Target, Group-specific protein: MQSTEAHMKEKQRREKIEIIFSHRVKGENFFHGYSYKWKNIVYQNYNRIQQKELEIEQLISKMEKEGIRFTQHRSLIHYPVIDFVKYIAKIYKEPLEIK

Starting antibody Fv, numbered sequentially along each chain: VH: EVQLVQSGAEVKKPGASVKVSCKASGYTFTNYEIHWVRQAPGQGLEWIGGIFPLLGYIKYRRKFQGRVTMTADTSTSTVYMELSSLRSEDTAVYYCTRPRGLDPFSPPAYWGQGTLVTVSS VL: DVQVTQSPSSLSASVGDRVTITCRSSQSSSFESLRKRFSWYLHKPGKAPQLLIYGASTRASGVPDRFSGSGSGTDFTLTISSLQPEDFATYYCLQREYGSATFGQGTKVEIK

Computed backbone of the complex, before any changes:
């Protein structure tokens, strides 16, 4: 019973992660390289964004420092990033205010 | 030179719809948001909504949600705003506007000439 | 939706007067400063609004230096140091948000 419940919780956790990283946002072509790289940076910082401890512009700066290159003007990167943050919040059913 | 040229004045009856166009020139159309702002007689400026043509992202002020539709035609560099179920209080001058720059908080800086929409019975 | 409260709603002044107009945002202090988001406009009947100040304190091109902006946190001020005949108009602050914007209610500056 307890082992079965723990197994089911881990399966659900993995399924949510797979759904999140499989999601395509408008503007994925704003990034060079594999989409999972910038999506992982967003995902790893999601809680700080949701708790208003990190701003979207700071997150984009982290992407640049980690070697992510953009195909569009740097000022336009917030569109796909915000869309992806909103999707994570949707999957976890958590409140999010990006104003 | 950045220019926004709007369609001409409209006279409508209550319950009808109006579709105002805004043709942009002098810049890369898809890179900038276009916003719509109106002013009714004796009233202040009121933001209605905005569209980002490159990705088709749209936001509307809550009070207009369900009555306003914004679209962009990238082949003609034109944005449209359609307002339905018109009431007399929708009588206003409607402006399209483009932000000063590309940054997320860039303020409206280039304005169309305005389109008077009159709603009268 | 964010609300922006502007005061006063109107004022009467003479040429040469110093005029001060204020705006306050309803957005929470969770953001350290809203300065990047705030701008000021001049609007006359029959003309499109004119951008005066952006980023709370930066004058737009061609705007006379008698116009200045200041503020931090959620409170912002436009000052006209010496009112000129062409400055009688309605003034608006604007707060930008991601993909949207909110105007203050406006301040009509009338000749005394």
């Amino acid at each position: 019973m307890q082992s079965t419940e723990a197994h089911m919780k881990e399966k659900q956790r993995r399924e949510k992660i797979e759904i999140i990283f499989s999601h395509r946002v408008k503007g994925e072509n704003f990034f060079h390289g594999y989409s999972y790289k910038w999506k992982n940076i967003v995902y790893q910082n999601y809680n700080r964004i949701q708790q208003k401890e990190l701003e979207i512009e700071q997150l984009i700066s982290k992407m640049e420092k980690e070697g992510i290159r953009f195909t569009q003007h740097r000022s336009l990167i917030h569109y796909p990033v915000i869309d992806f943050v909103k999707y994570i919040a949707k999957i976890y059913k958590e409140p999010l205010e990006i104003k | 030179e950045v220019q926004l040229v709007q369609s001409g004045a409209e006279v409508k009856k209550p319950g009808a719809s109006v579709k105002v166009s805004c043709k942009a020139s002098g810049y890369t159309f898809t890179n900038y948001e276009i916003h719509w702002v109106r002013q009714a007689p004796g009233q202040g400026l009121e933001w209605i909504g905005g569209i980002f043509p490159l990705l088709g992202y749209i936001k509307y002020r809550r009070k207009f949600q369900g009555r306003v539709t914004m679209t962009a035609d990238t082949s003609t560099s034109t944005v449209y705003m359609e307002l339905s179920s018109l009431r007399s209080e929708d009588t206003a001058v409607y402006y399209c506007t483009r932000p000063r720059g590309l940054d997320p908080f860039s303020p409206p800086a280039y304005w169309g000439q305005g389109t008077l929409v009159t709603v009268s019975s | 939706d964010v609300q922006v409260t502007q005061s006063p709603s109107s004022l009467s002044a003479s040429v040469g007067d110093r005029v001060t107009i204020t705006c306050r945002s309803s957005q929470s202090s969770s953001f350290e400063s809203l300065r990047k988001r705030f701008s000021w406009y001049l609007h006359k009947p029959g003309k499109a609004p004119q951008l005066l100040i952006y980023g709370a304190s930066t004058r737009a091109s061609g705007v006379p230096d008698r116009f200045s902006g200041s503020g931090s946190g959620t409170d912002f001020t436009l000052t006209i140091s010496s009112l000129q005949p062409e400055d009688f108009a309605t003034y608006y602050c604007l707060q930008r948000e991601y993909g949207s914007a909110t105007f203050g209610q406006g301040t009509k500056v009338e000749i005394k």

Every structure and binding outcome described here is a computational prediction, and none is a measurement.

## Step 1: VH 55

Q: Would you expect VH L55D to help this binder engage the target?

A: No, it is predicted to hinder engagement severely. The CDR-H2 leucine rests against target K26, G27, F30 and Y79. The variant has no reliable modelled pose, but a charge probably suits this largely hydrophobic patch poorly.

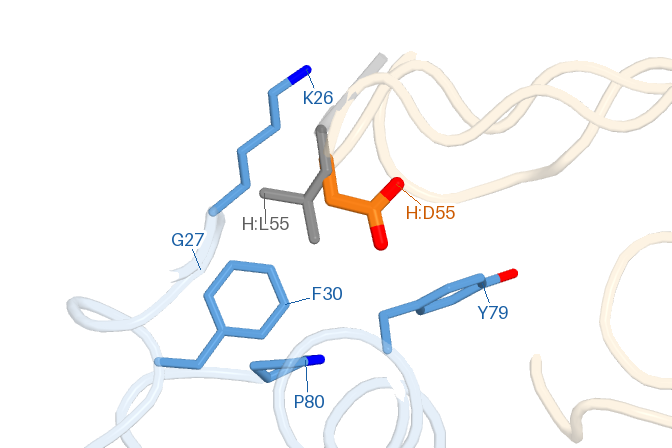
VH L55D is overlaid on the earlier pose near target K26, F30 and Y79, with the old side chain gray, the new one orange and target residues blue. Only one of the repeated predictions is pictured each time, with dashes for its possible hydrogen bonds; the description keeps to bonds found in a majority of the models.

## Step 2: VL 29

Q: Is complex formation favoured or disfavoured by VL S29W?

A: Favoured, in the prediction. The CDR-L1 serine has no stable contact, whereas tryptophan reaches target K52, E97, I98 and K99. Hydrogen bonds shift elsewhere too, but the larger side chain plausibly helps by covering more surface. This becomes the current lead.

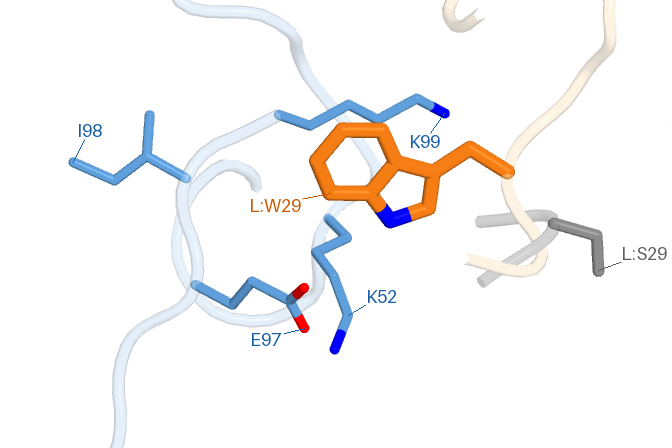
VL S29W is shown with target K52, E97, I98 and K99.

## Step 3: VH 52, 54 and VL 36

Q: Is VH F52Q/L54Y with VL K36N affinity-enhancing, affinity-reducing or neutral?

A: Strongly affinity-reducing, as computed. In the current lead, VH F52 touches target L76 and Y79, VH L54 touches target F30, and VL K36 forms a salt bridge with target E55. The variant cannot be placed confidently, and no single substitution can be blamed.

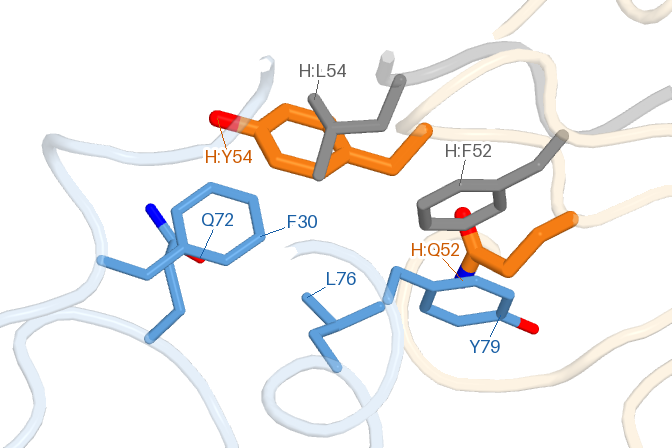
VH F52Q/L54Y is shown with target F30, Q72, L76 and Y79.

## Step 4: VH 57

Q: If the VH Y57R variant were made, would it lose grip on the target?

A: No, its grip is expected to tighten. The CDR-H2 tyrosine lies against target K26, Y79 and D83, hydrogen-bonding to D83 and the K26 backbone. Arginine instead forms a salt bridge with D83, which may outweigh the lost contacts. This becomes the current lead.

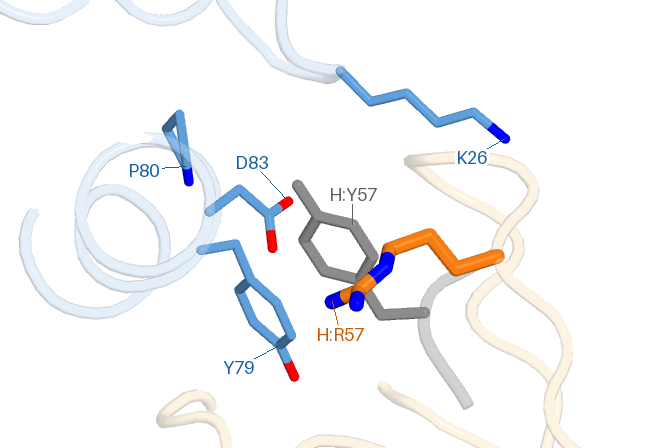
VH Y57R is shown with target K26, Y79 and D83.

## Step 5: VH 102

Q: How does VH L102F bind compared with the current lead?

A: It is predicted to bind far more weakly. Both side chains at this CDR-H3 position meet target H73, S75 and L76, so the contacts do not explain the drop.

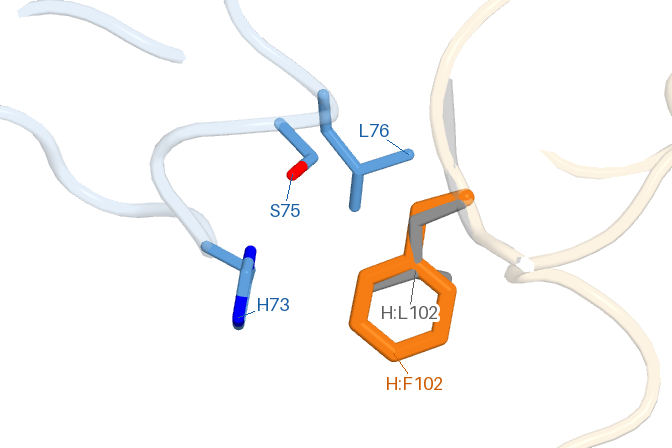
VH L102F is shown with target H73, S75 and L76.

## Step 6: VH 52, 56 and 102

Q: What is the predicted effect of VH F52L/G56D/L102M on binding?

A: Positive. VH L52 still touches target Y79, and VH D56 keeps the backbone hydrogen bond to target K26. VH M102 retains target H73 and L76 but loses S75, while VH R57 gains packing against target Y79. The credit cannot be divided, and all three substitutions enter the current lead.

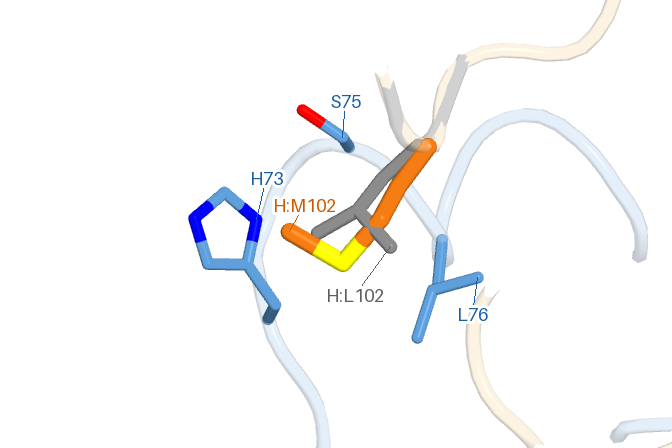
VH L102M is shown with target H73, S75 and L76.

## Step 7: VH 102 and VL 33, 98

Q: Would you expect VH M102L with VL S33T/Y98R to help engagement?

A: No, modelled engagement suffers greatly. VL Y98 in CDR-L3 lies along target Y79, I82, D83 and K86, hydrogen-bonding to D83 and the Y79 backbone. Arginine keeps only I82 and turns toward target I56, E57 and K99. VL T33 trades target E97 for E55 and K99, and VH L102 loses target L76. Giving up the tyrosine's helix contacts may contribute.

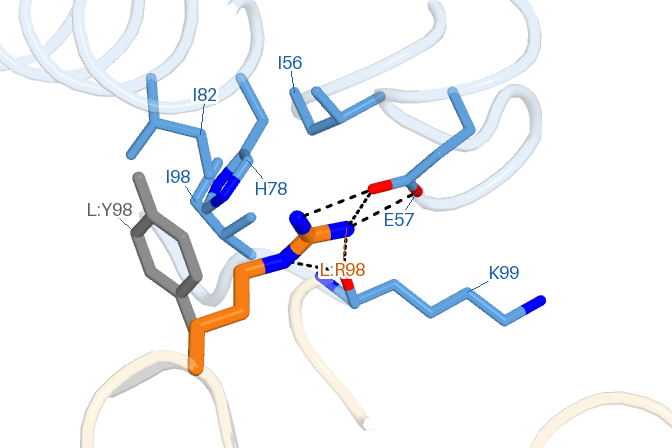
VL Y98R is shown near target I56, E57, I82 and K99, with the old binder overlaid on the new pose.

## Step 8: VH 56

Q: Is complex formation favoured or disfavoured by VH D56E?

A: Neither; predicted formation is about the same. Both residues hydrogen-bond to target K26 through their backbone, so the extra side-chain length probably matters little. The current lead keeps aspartate.

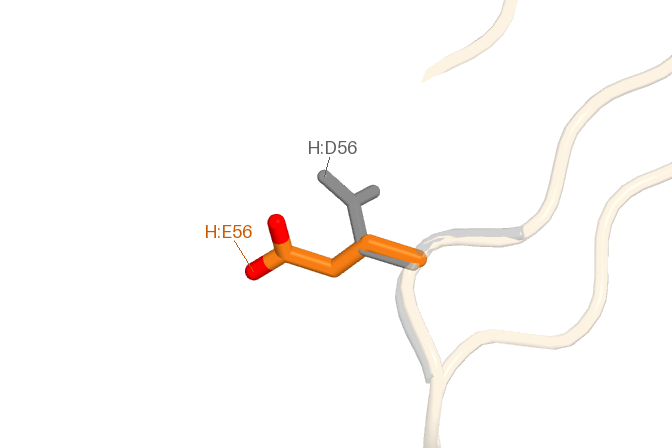
VH D56E is shown with no target residue near enough to draw.

## Step 9: VH 104

Q: Is VH P104Y affinity-enhancing, affinity-reducing or neutral?

A: Strongly affinity-reducing, in the model. The CDR-H3 proline sits against target H78 and Y79. Tyrosine keeps H78 and reaches target I82, I98 and the K99 backbone, but leaves Y79, while VH F105 loses target I82. Proline's rigid ring may hold the loop in a shape that fits the helix.

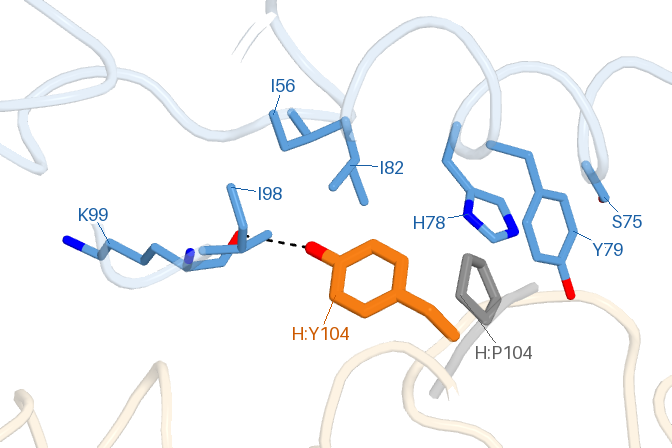
VH P104Y is shown with target H78, Y79, I82, I98 and K99.

## Step 10: VH 102, 103 and VL 29

Q: Would a variant with VH M102P/D103N and VL W29S lose grip?

A: Yes, its predicted grip loosens. VH P102 keeps target H73 and L76, and both new VH residues settle against target S75. VL S29 only grazes target E97, where tryptophan packs, and VL S30 and S33 lose their hydrogen bonds to it. Undoing step 2 likely contributes, though it is not isolated here.

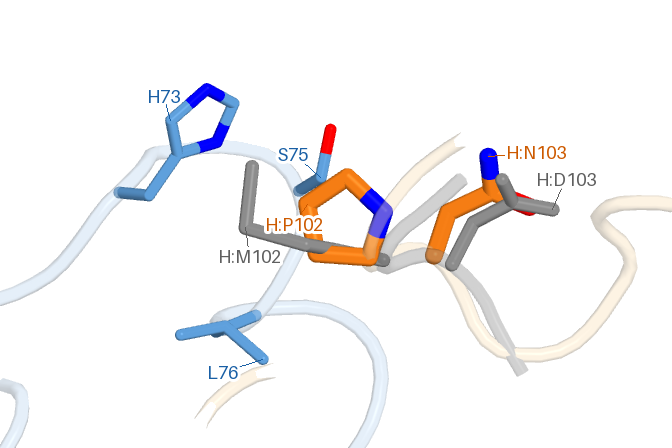
VH M102P/D103N is shown with target H73, S75 and L76.

## Step 11: VH 31 and VL 36, 98

Q: How does VH N31D with VL K36Q/Y98D bind compared with the current lead?

A: Far more weakly, by prediction. VH D31 still touches target L76, but VL Q36 loses the salt bridge to target E55. VL D98 gives up the tyrosine's packing and pairs with target K86 while sitting near target D83. Lost contacts and repulsion between the two aspartates could both matter.

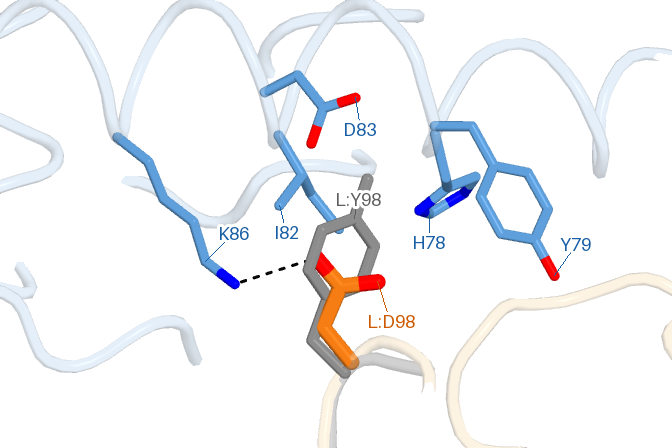
VL Y98D is shown with target Y79, I82, D83 and K86.

## Step 12: VH 104

Q: What is the computed effect of VH P104M on binding?

A: Negative. Methionine keeps target H78 and adds I56 and I82, but loses Y79, and VH F105 again leaves target I82. The drop is smaller than with tyrosine, yet both results suggest that extra reach cannot replace proline's compact shape.

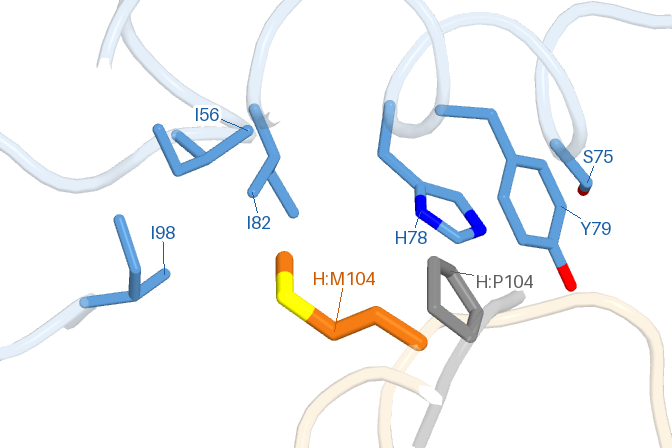
VH P104M is shown with target I56, H78, Y79 and I82.

## Step 13: VH 105

Q: Would you expect VH F105L to help engagement?

A: No, it is predicted to hinder it greatly. The CDR-H3 phenylalanine leans on target I82, whereas leucine finds no lasting contact, perhaps because it is too short. VL S30 and S33 also lose their hydrogen bonds to target E97.

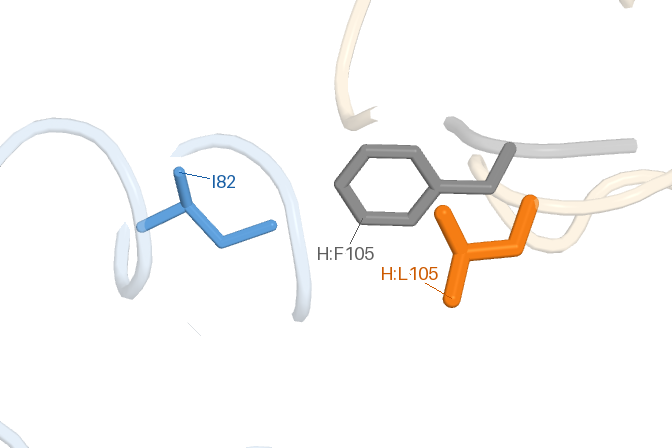
VH F105L is shown with target I82.

## Step 14: VL 29, 36 and 98

Q: Is complex formation favoured or disfavoured by VL W29K/K36H/Y98Q?

A: Heavily disfavoured, as modelled. VL K29 loses the packing against target E97, and VL H36 loses the salt bridge to target E55. VL Q98 still touches target Y79 and I82 but lacks the tyrosine's hydrogen bonds. Any of these losses could contribute.

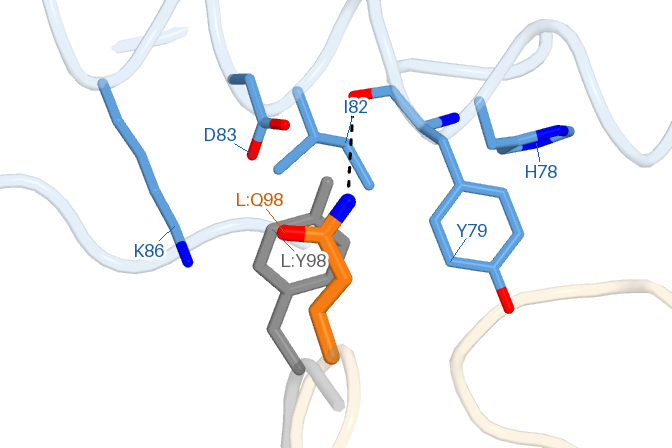
VL Y98Q is shown with target Y79, I82, D83 and K86.

## Step 15: VH 103

Q: Is VH D103T affinity-enhancing, affinity-reducing or neutral?

A: Roughly neutral, in the prediction. The CDR-H3 aspartate only brushes target S75 and Y79. Threonine sits more closely against S75, apparently to little benefit, and the current lead is unchanged.

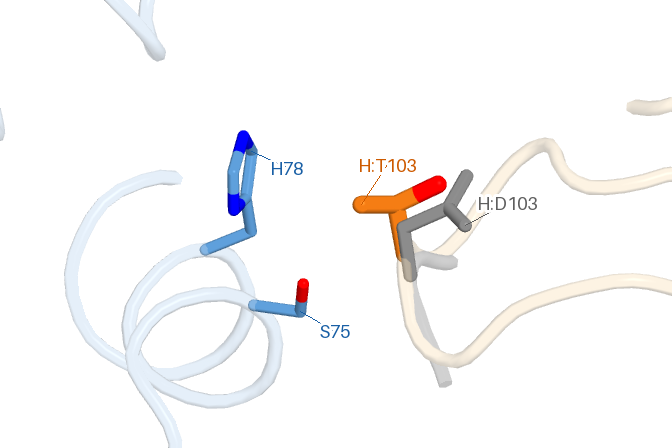
VH D103T is shown with target S75 and H78.

## Step 16: VL 29

Q: If VL W29L were made, would the binder lose grip?

A: No, its expected grip stays about the same. Leucine lies against target E97 as tryptophan does, while VH F105 moves from target I82 to I98. A sizeable nonpolar side chain seems sufficient at VL 29. The current lead keeps tryptophan.

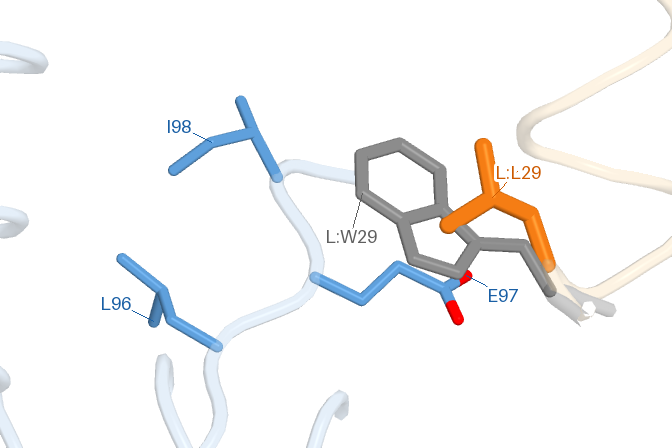
VL W29L is shown with target L96, E97 and I98.

## Step 17: VH 54, 59 and 102

Q: How does VH L54Y/K59E/M102V bind compared with the current lead?

A: Its computed binding is far weaker. VH Y54 keeps target F30 but swaps L76 for Q72, and VH V102 trades target H73 and L76 for S75. VH E59 turns a like-charge approach to target K86 into a salt bridge. VH N31, P104 and F105 all lose packing contacts, and the combined losses may outweigh the better charge match.

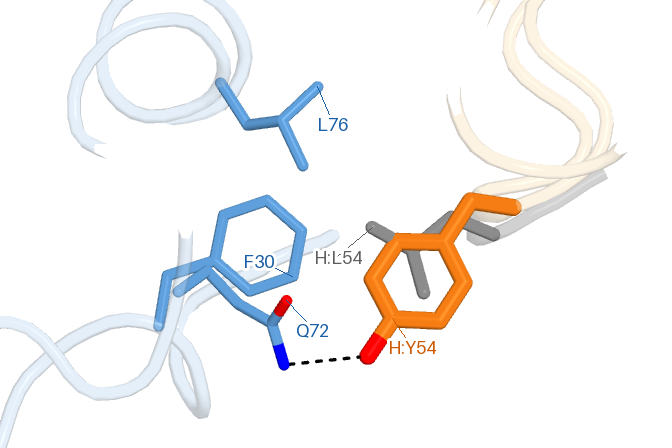
VH L54Y is shown with target F30, Q72 and L76.

## Step 18: VH 100

Q: What is the predicted effect of VH R100Y on binding?

A: Neutral. Neither residue at this CDR-H3 position touches the target consistently, which probably explains the tolerance. The current lead keeps arginine.

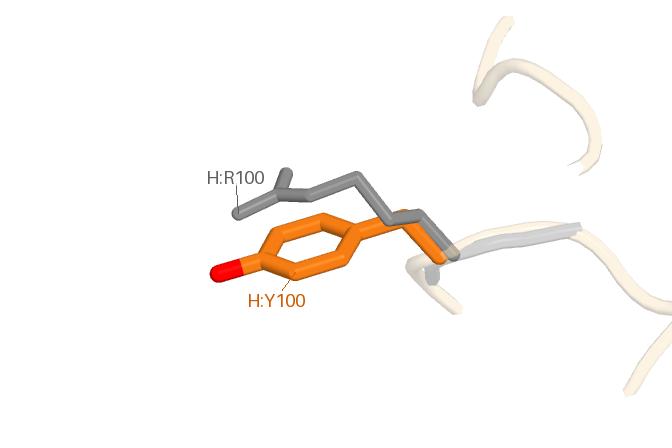
VH R100Y is shown with no target residue near enough to draw.

## What this target wants

The best design overall comes from step 6 and carries VH F52L/G56D/Y57R/L102M with VL S29W. It is predicted to bind far better than the starting design, with a confidently modelled interface.

Its sequence: VH: EVQLVQSGAEVKKPGASVKVSCKASGYTFTNYEIHWVRQAPGQGLEWIGGILPLLDRIKYRRKFQGRVTMTADTSTSTVYMELSSLRSEDTAVYYCTRPRGMDPFSPPAYWGQGTLVTVSS VL: DVQVTQSPSSLSASVGDRVTITCRSSQSWSFESLRKRFSWYLHKPGKAPQLLIYGASTRASGVPDRFSGSGSGTDFTLTISSLQPEDFATYYCLQREYGSATFGQGTKVEIK

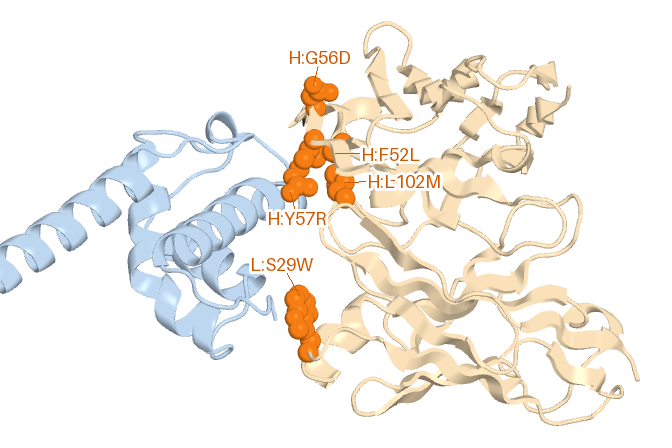
The whole final complex is shown with the target pale blue, the binder pale orange and the side chains that differ from the start as orange spheres.

The predictions favour a binder that covers the helical target surface from L76 to K86. Target Y79 is central, hydrogen-bonding with VH E33 and surrounded by VH L52, L55, R57 and P104 and VL Y98. Single substitutions support a hydrophobic leucine at VH 55, arginine at VH 57 opposite target D83, proline at VH 104 and phenylalanine at VH 105. At VL 29, either tryptophan or leucine serves beside target E97.

The models also favour keeping tyrosine at VL 98 along the helix, lysine at VL 36 opposite target E55, leucine at VH 54 against target F30, and methionine at VH 102 against target H73 and L76, although this evidence comes from combined substitutions. VH D56E, R100Y and D103T are each tolerated.

The predictions argue against aspartate at VH 55, phenylalanine at VH 102, larger residues at VH 104 and leucine at VH 105. They also disfavour the combinations that gain a salt bridge while giving up packing along the target's helix.